User: The target is a bacterial YbaK/aminoacyl-tRNA synthetase-associated domain-containing protein.

Target sequence: MSDPSTALFDYLENLGIKTSTHAHVPLFTVEDSQKLRGDLPGLHSKNLFVKDKKDALWLVVAEENTEIRMNHLHKTLGCARLSFGKPELLLETLGVIPGSVTPFALINDHARKVNFALDSKLAKGDILNFHPLRNDRTTTIQSDDLLRFITSLGYEIRIVDFDEEIGSF

Starting minibinder: HLSKKEILAMGLELIKSQLKTPEERKEFIEKQIQGDMGEQLEILANSVDEDEELDEEDLEDIEESKEAIAESAKFLEKIAKENQ

Predicted structure:
Amino acid sequence: MSDPSTALFDYLENLGIKTSTHAHVPLFTVEDSQKLRGDLPGLHSKNLFVKDKKDALWLVVAEENTEIRMNHLHKTLGCARLSFGKPELLLETLGVIPGSVTPFALINDHARKVNFALDSKLAKGDILNFHPLRNDRTTTIQSDDLLRFITSLGYEIRIVDFDEEIGSF
Amino acid sequence: HLSKKEILAMGLELIKSQLKTPEERKEFIEKQIQGDMGEQLEILANSVDEDEELDEEDLEDIEESKEAIAESAKFLEKIAKENQ
Repeated sequence: MSDPSTALFDYLENLGIKTSTHAHVPLFTVEDSQKLRGDLPGLHSKNLFVKDKKDALWLVVAEENTEIRMNHLHKTLGCARLSFGKPELLLETLGVIPGSVTPFALINDHARKVNFALDSKLAKGDILNFHPLRNDRTTTIQSDDLLRFITSLGYEIRIVDFDEEIGSF
Repeated sequence: HLSKKEILAMGLELIKSQLKTPEERKEFIEKQIQGDMGEQLEILANSVDEDEELDEEDLEDIEESKEAIAESAKFLEKIAKENQ
């Protein structure tokens, strides 16, 4: 099996997208990332693969500190009620295992089955950090370049303001 | 469409592409189960911790997500057994 990061980086290079990739020990949670990454610039994310009752699939990418409430998320997205996607579906759809979900994995969704939602905090950010289809690397990419990568694959991007959802009185 | 055996083999090959020794793969899998399940359970707990009353559909959705988390742990354990 070829390294999935190689095809990703070739794709990004063909789009003229500049990235930097840093090796580290494998990271599994947002808390682990905060403890081990040191001074990497930019924003970090949490990445949810979810399925609604009508079998619509979503990849939801939120800033690491954004609070997400699973029983309200469907209202935010305008879809049927959601639950976490199962591991076989995740691997078959996005080519990653549990704990390795990343927006870069959309390159593996050849049928374009997945709907994509992005936290407005990340869309307004400058520098973002994501795993490049392996958990022992972190790739730094400009926010506009991430959006360009995703739209180049044929996706529409749902920008979500999660602070407005929770009632910003 | 891939069979369950083919999907399991894909998962094992992905881990092999990242980690060279069976011991590193086992440690990675164990940590991924502990970390990933914990984080997903926290997201579900945040839904329960609101002052909002949960209806029957909310409870069904939470249970469905718990099942998906348990299936993820079983999937990773199965990969670990195939690695041996």

All structures and binding outcomes here are computed predictions, not measurements.

What happens on mutating the binder's glutamate 39 to valine and glutamate 64 to threonine?

Reply: Predicted binding is about the same, so the starting design remains the incumbent. In helix 2, Val39 trades a hydrogen bond to the target's Val30 backbone for packing against its Lys46. In helix 3, Thr64 loses the salt bridge to target Lys53. New contacts from binder Asn46 and Ser47 may compensate.

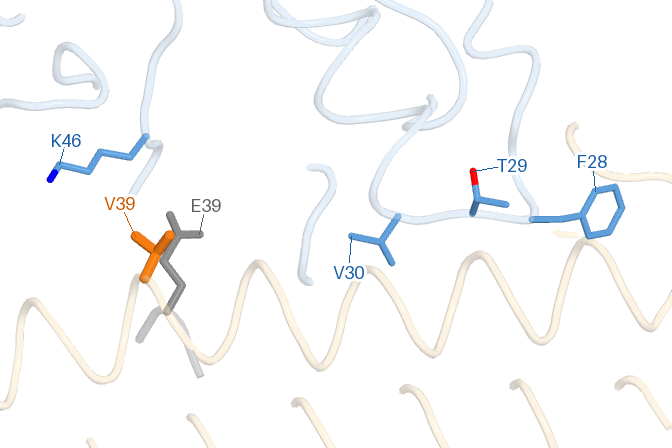
Glutamate 39 to valine, with the old side chain gray, the new one orange, and target residues including Val30 and Lys46 blue. Here and below, any dashes link polar atoms that lie close in one sampled model; the text follows the consensus of the predictions, so the two can differ.

User: What about isoleucine 7 to leucine and leucine 19 to alanine?

Reply: Predicted binding is much stronger, and this variant becomes the incumbent. Leu7, in helix 1, keeps target Glu88 and Leu91 and also reaches Glu92, while the backbones of binder Leu2 and Ser17 gain hydrogen bonds to target Glu92 and Arg134, respectively. Helix 1 may sit better, though the loop mutation at 19 could contribute despite making no lasting contact.

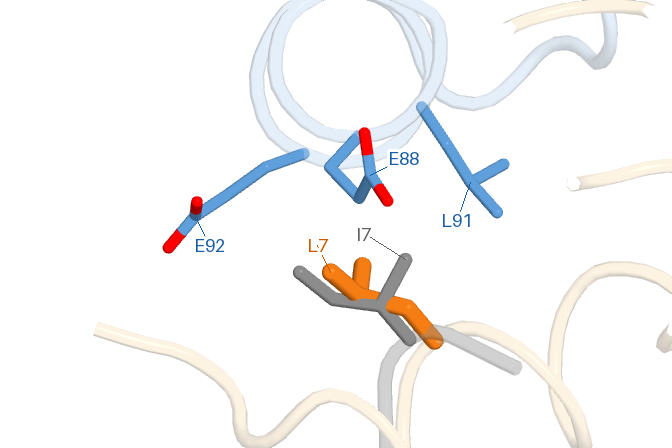
Isoleucine 7 to leucine, beside target Glu88, Leu91 and Glu92.

User: And glutamine 18 to glutamate with glutamate 77 to methionine?

Reply: This pair gives stronger predicted binding and is carried forward. In helix 1, Glu18 retains glutamine's contacts with target Arg134 and Asn135 and adds a hydrogen bond to the Asp136 backbone. The nearby arginine may offset repulsion from that aspartate. Binder position 77 has no steady contact either way, but an indirect effect is possible.

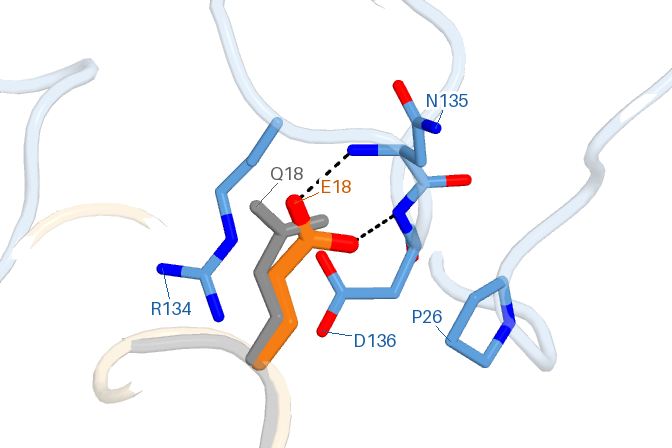
Glutamine 18 to glutamate, near target Arg134, Asn135 and Asp136.

User: How do glutamine 40 to glutamate and serine 72 to threonine fare?

Reply: Predicted binding is much weaker than the incumbent's. Glu40 still meets target Phe84, and Thr72 target Pro87 and Pro98, so their own contacts don't explain it. Elsewhere, binder Gln32 loses hydrogen bonds to target Ser100 and Asn135, which may matter.

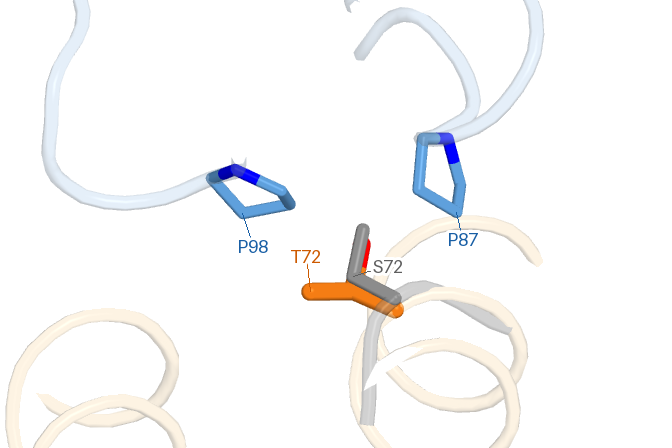
Serine 72 to threonine, beside target Pro87 and Pro98.

User: What follows from leucine 14 to histidine and glutamate 64 to glutamine?

Reply: The result is weaker predicted binding. Leu14 rests against target Pro4 and Val96, whereas the more polar histidine meets Ile97 instead. Gln64 reduces the salt bridge with target Lys53 to a hydrogen bond. Since the earlier Thr64 variant tolerates losing that bridge, histidine seems the likelier cause.

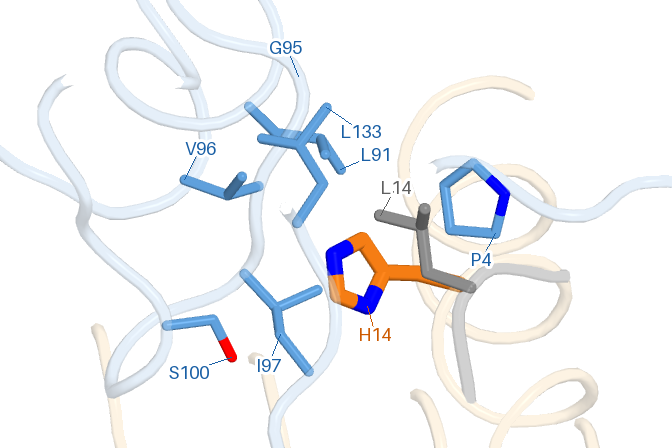
Leucine 14 to histidine, near target Pro4, Val96 and Ile97.

User: What about glutamate 52 to phenylalanine and aspartate 61 to glutamate?

Reply: Predicted binding is essentially unchanged, and the incumbent stays. In the binder's loop, Phe52 replaces a hydrogen bond to target His72 with packing against it and Arg69. Glu61 keeps the salt bridge to target Arg81 but loses Lys53, perhaps balanced by binder Asp55 now pairing with that arginine.

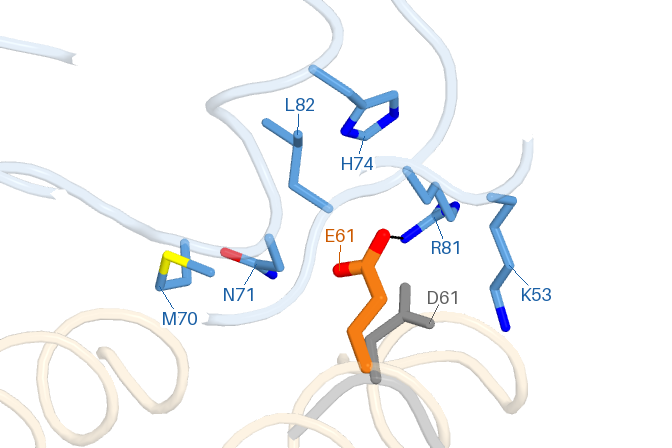
Aspartate 61 to glutamate, with target Lys53 and Arg81.

User: And glutamate 18 to tryptophan with valine 48 to serine?

Reply: These make predicted binding much weaker. Trp18 lies against target Ile97, Arg134 and Asn135, but cannot accept backbone hydrogen bonds as glutamate can, a plausible cost. Ser48 only grazes target Arg69 and Asn71, where valine has no steady contact.

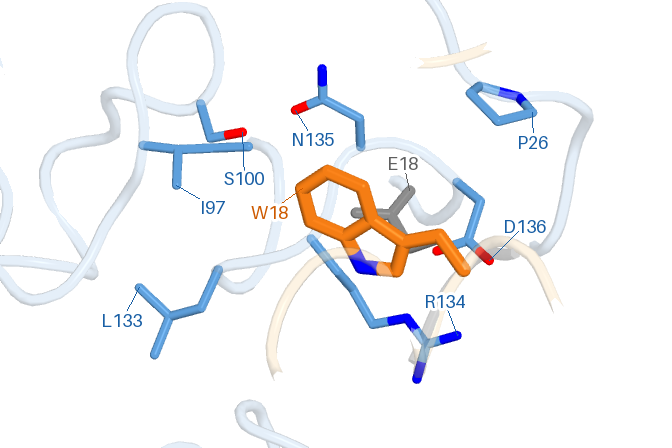
Glutamate 18 to tryptophan, near target Ile97, Arg134 and Asn135.

User: What do lysine 31 to valine and aspartate 61 to isoleucine do?

Reply: Predicted binding is far weaker. Val31 still touches the target's Phe28. Ile61 contacts target Met70, Asn71 and Arg81, but forfeits aspartate's salt bridges to Lys53 and Arg81. Given that glutamate is tolerated here, this basic patch probably favors an acid.

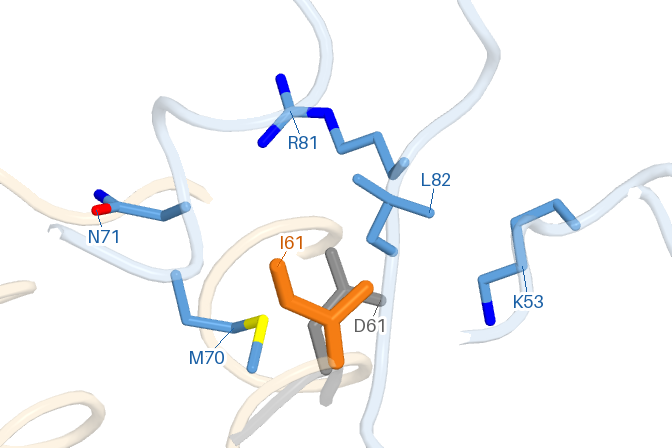
Aspartate 61 to isoleucine, among target Lys53, Met70, Asn71 and Arg81.

User: How about the binder's phenylalanine 28 to aspartate and isoleucine 43 to tryptophan?

Reply: The variant has much weaker predicted binding. Asp28 keeps the target's Phe28 but loses its Pro26, putting a charge by a nonpolar surface. Further along helix 2, Ile43 fits against target Leu48, Met70 and Phe84, while the bulkier tryptophan leaves Met70 and Phe84 and reaches Lys46. Either mutation could be responsible.

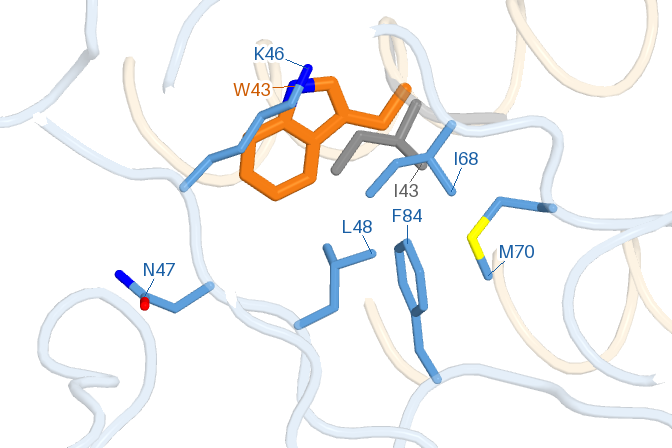
Isoleucine 43 to tryptophan, with target Lys46, Leu48, Met70 and Phe84.

User: And the binder's phenylalanine 28 to leucine with serine 72 to threonine?

Reply: Predicted binding is much weaker here too. Leu28 loses target Pro26 and only brushes the target's Phe28, and Thr72 loses target Pro87. Both variants with Thr72 fare poorly, suggesting little room for its extra methyl group, but neither isolates it.

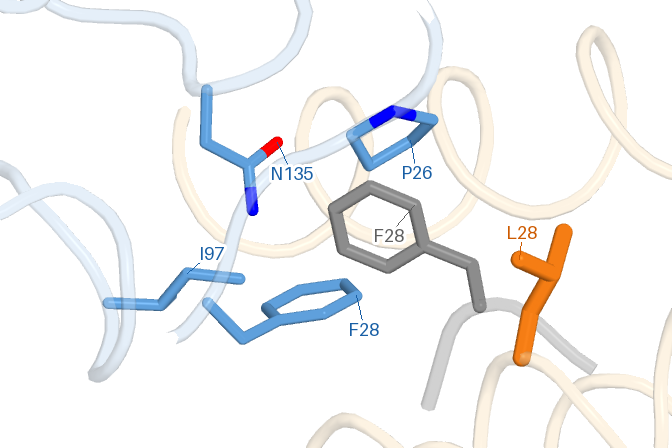
Binder phenylalanine 28 to leucine, beside the target's Pro26 and Phe28.

User: What comes of glutamine 32 to glutamate with isoleucine 43 to tryptophan?

Reply: Much weaker predicted binding results. Gln32 hydrogen bonds to target Ser100, Asn135 and the Pro98 backbone. Glutamate, lacking the amide's donor group, bonds to the target's Gly99 backbone instead. Trp43 again abandons target Met70 and Phe84, so both mutations are suspect.

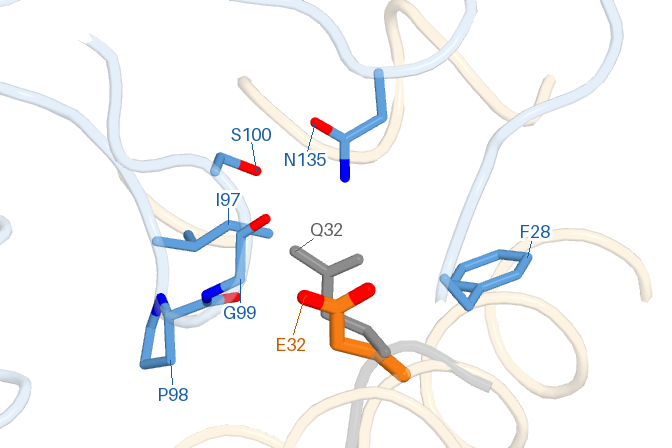
Glutamine 32 to glutamate, near target Pro98, Gly99, Ser100 and Asn135.

User: What about glutamate 18 to methionine and leucine 44 to glycine?

Reply: Predicted binding becomes far weaker. Met18 touches target Arg134 and Asp136 without glutamate's hydrogen bonds. Gly44 surrenders most of leucine's packing against target Met70 and Phe84, and its flexibility may also loosen helix 2.

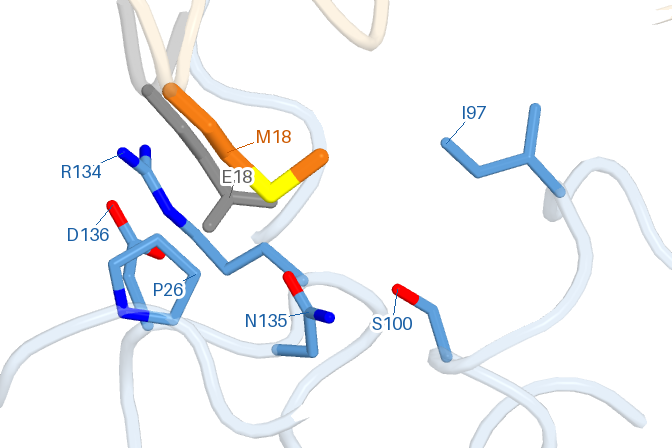
Glutamate 18 to methionine, beside target Arg134, Asn135 and Asp136.

User: And leucine 7 to phenylalanine with isoleucine 43 to valine?

Reply: Together they leave predicted binding much weaker. Phe7 loses leucine's hold on target Glu88, Leu91 and Glu92, and binder Met10 and Leu14 also shed contacts. Val43 keeps isoleucine's partners and adds target Ile68. That points to the large ring unsettling helix 1, although valine isn't cleared.

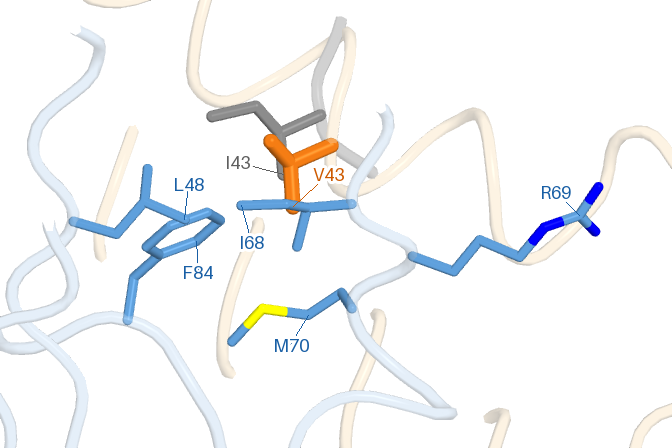
Isoleucine 43 to valine, among target Leu48, Ile68, Met70 and Phe84.

User: How do glutamate 18 to tryptophan and glutamine 32 to leucine compare with the incumbent?

Reply: Their predicted binding is much weaker. Trp18 again lies by target Ile97, Arg134 and Asn135, and Leu32 stays against target Phe28 and Gly99, but both positions lose their hydrogen bonds. Packing alone seems a poor substitute in this region.

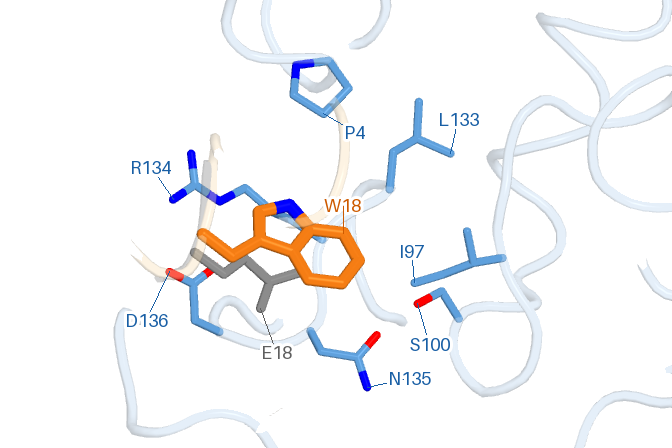
Glutamate 18 to tryptophan, with target Ile97, Arg134, Asn135 and Asp136.

User: What happens with glutamate 18 to glycine and leucine 76 to tyrosine?

Reply: Predicted binding is far weaker, and the binder shifts on the target. Gly18 keeps none of glutamate's contacts. In helix 3, Leu76 sits against target Ile97 and Pro98, whereas tyrosine merely skims Pro98 and Gly99. Binder Leu7 also loses contacts, so the disruption extends beyond the mutated sites.

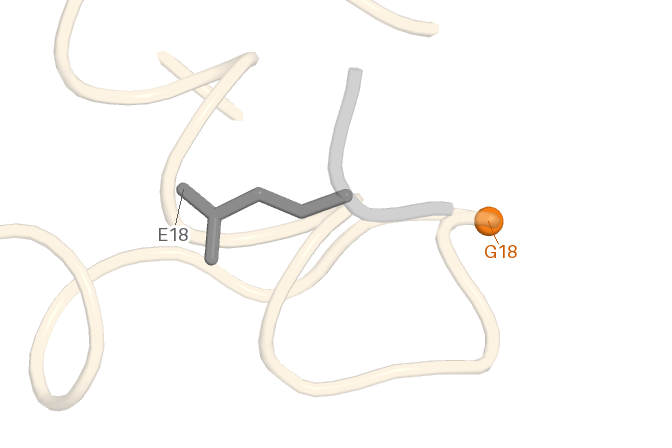
Glutamate 18 to glycine, with the old binder overlaid on the new pose and no target residue near enough to draw.

User: What about leucine 44 to aspartate and glutamate 57 to aspartate?

Reply: This variant's predicted binding is much weaker. Asp44 loses target Phe84 and places a charge against the target's hydrophobic Met70. Asp57 still touches target Arg81 but loses the salt bridge, perhaps because it is shorter. Both could hurt.

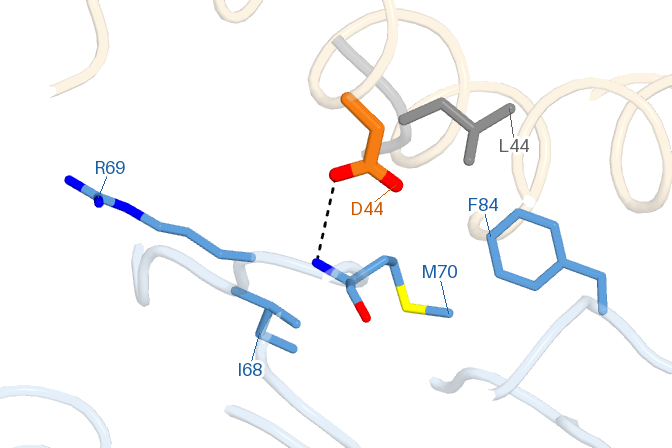
Leucine 44 to aspartate, beside target Met70 and Phe84.

User: And glycine 35 to alanine with aspartate 36 to methionine?

Reply: Predicted binding is stronger, making this the incumbent. Ala35 settles against the target's Phe28, which glycine hardly reaches, and alanine generally stabilizes helices. Met36 gives up a hydrogen bond to the target's Gly99 backbone but stays against Pro98 and Gly99, where an uncharged side chain may be easier to bury. Their contributions can't be separated.

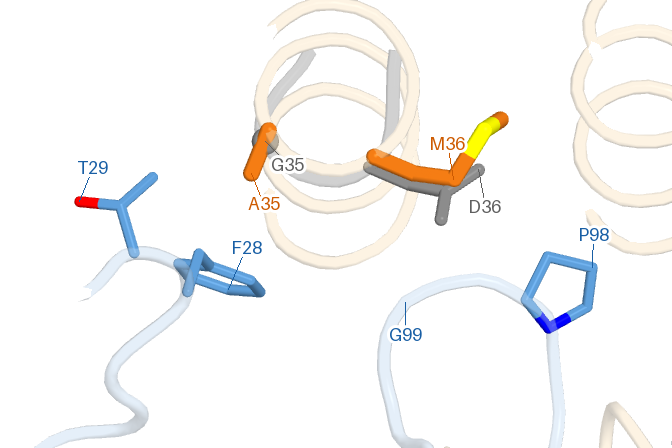
Glycine 35 to alanine and aspartate 36 to methionine, with target Phe28, Thr29, Pro98 and Gly99.

User: What do lysine 31 to glutamate and serine 47 to tyrosine change?

Reply: Predicted binding stays about level, so neither is kept. Glu31 touches the target's Phe28 as lysine does. Tyr47 loses serine's hydrogen bond to the target's Asn71 side chain, but lies against target Met70 and Asn71 and bonds to them backbone to backbone, which may explain the tolerance.

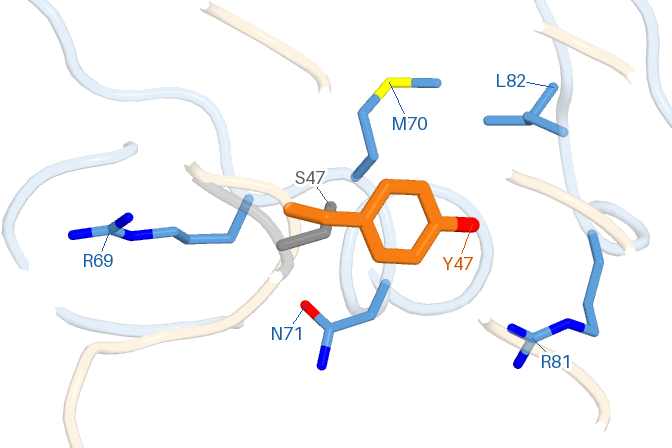
Serine 47 to tyrosine, near target Arg69, Met70 and Asn71.

User: Which design is best overall?

Reply: The incumbent, whose predicted binding is much stronger than the starting design's, with a confidently modelled interface. It carries isoleucine 7 to leucine, glutamine 18 to glutamate, leucine 19 to alanine, glycine 35 to alanine, aspartate 36 to methionine and glutamate 77 to methionine.

Final sequence: HLSKKELLAMGLELIKSEAKTPEERKEFIEKQIQAMMGEQLEILANSVDEDEELDEEDLEDIEESKEAIAESAKFLMKIAKENQ

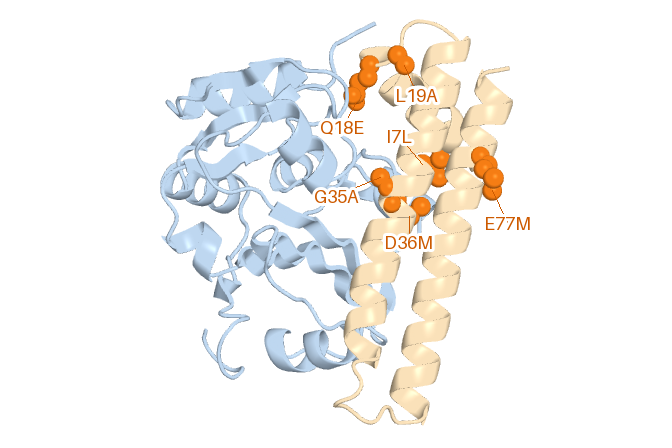
The whole final complex, with the target pale blue, the binder pale orange, and side chains that differ from the start as orange spheres.

User: What does this target want from a binder?

Reply: Because the mutations come in pairs, preferences at single positions are inferences. The predictions favor closely fitted nonpolar side chains on all three helices. Binder Leu7, Met10 and Phe75 gather around target Leu91, while binder Leu14, Ile15 and Leu76 cover the target's Val96 to Pro98 stretch. The binder's aromatic Phe28 and small Ala35 meet the target's Phe28, with binder Met36 over target Pro98 and Gly99. Medium-sized aliphatic residues at binder positions 43 and 44 suit target Met70 and Phe84.

They also favor specific polar partners: binder Glu18 for the backbone of target Asn135 and Asp136, binder Gln32 for target Pro98, Ser100 and Asn135, and binder Glu57 plus an acid at 61 for target Arg81. Binder positions 39, 47, 52 and 64 appear more forgiving.

In the binder, the predictions argue against large rings at 7, 43 and 76, histidine at 14, threonine at 72, and glycine or aspartate at 44. They likewise disfavor giving up the ring at 28, the hydrogen bonds at 18 and 32, or the negative charge at 61.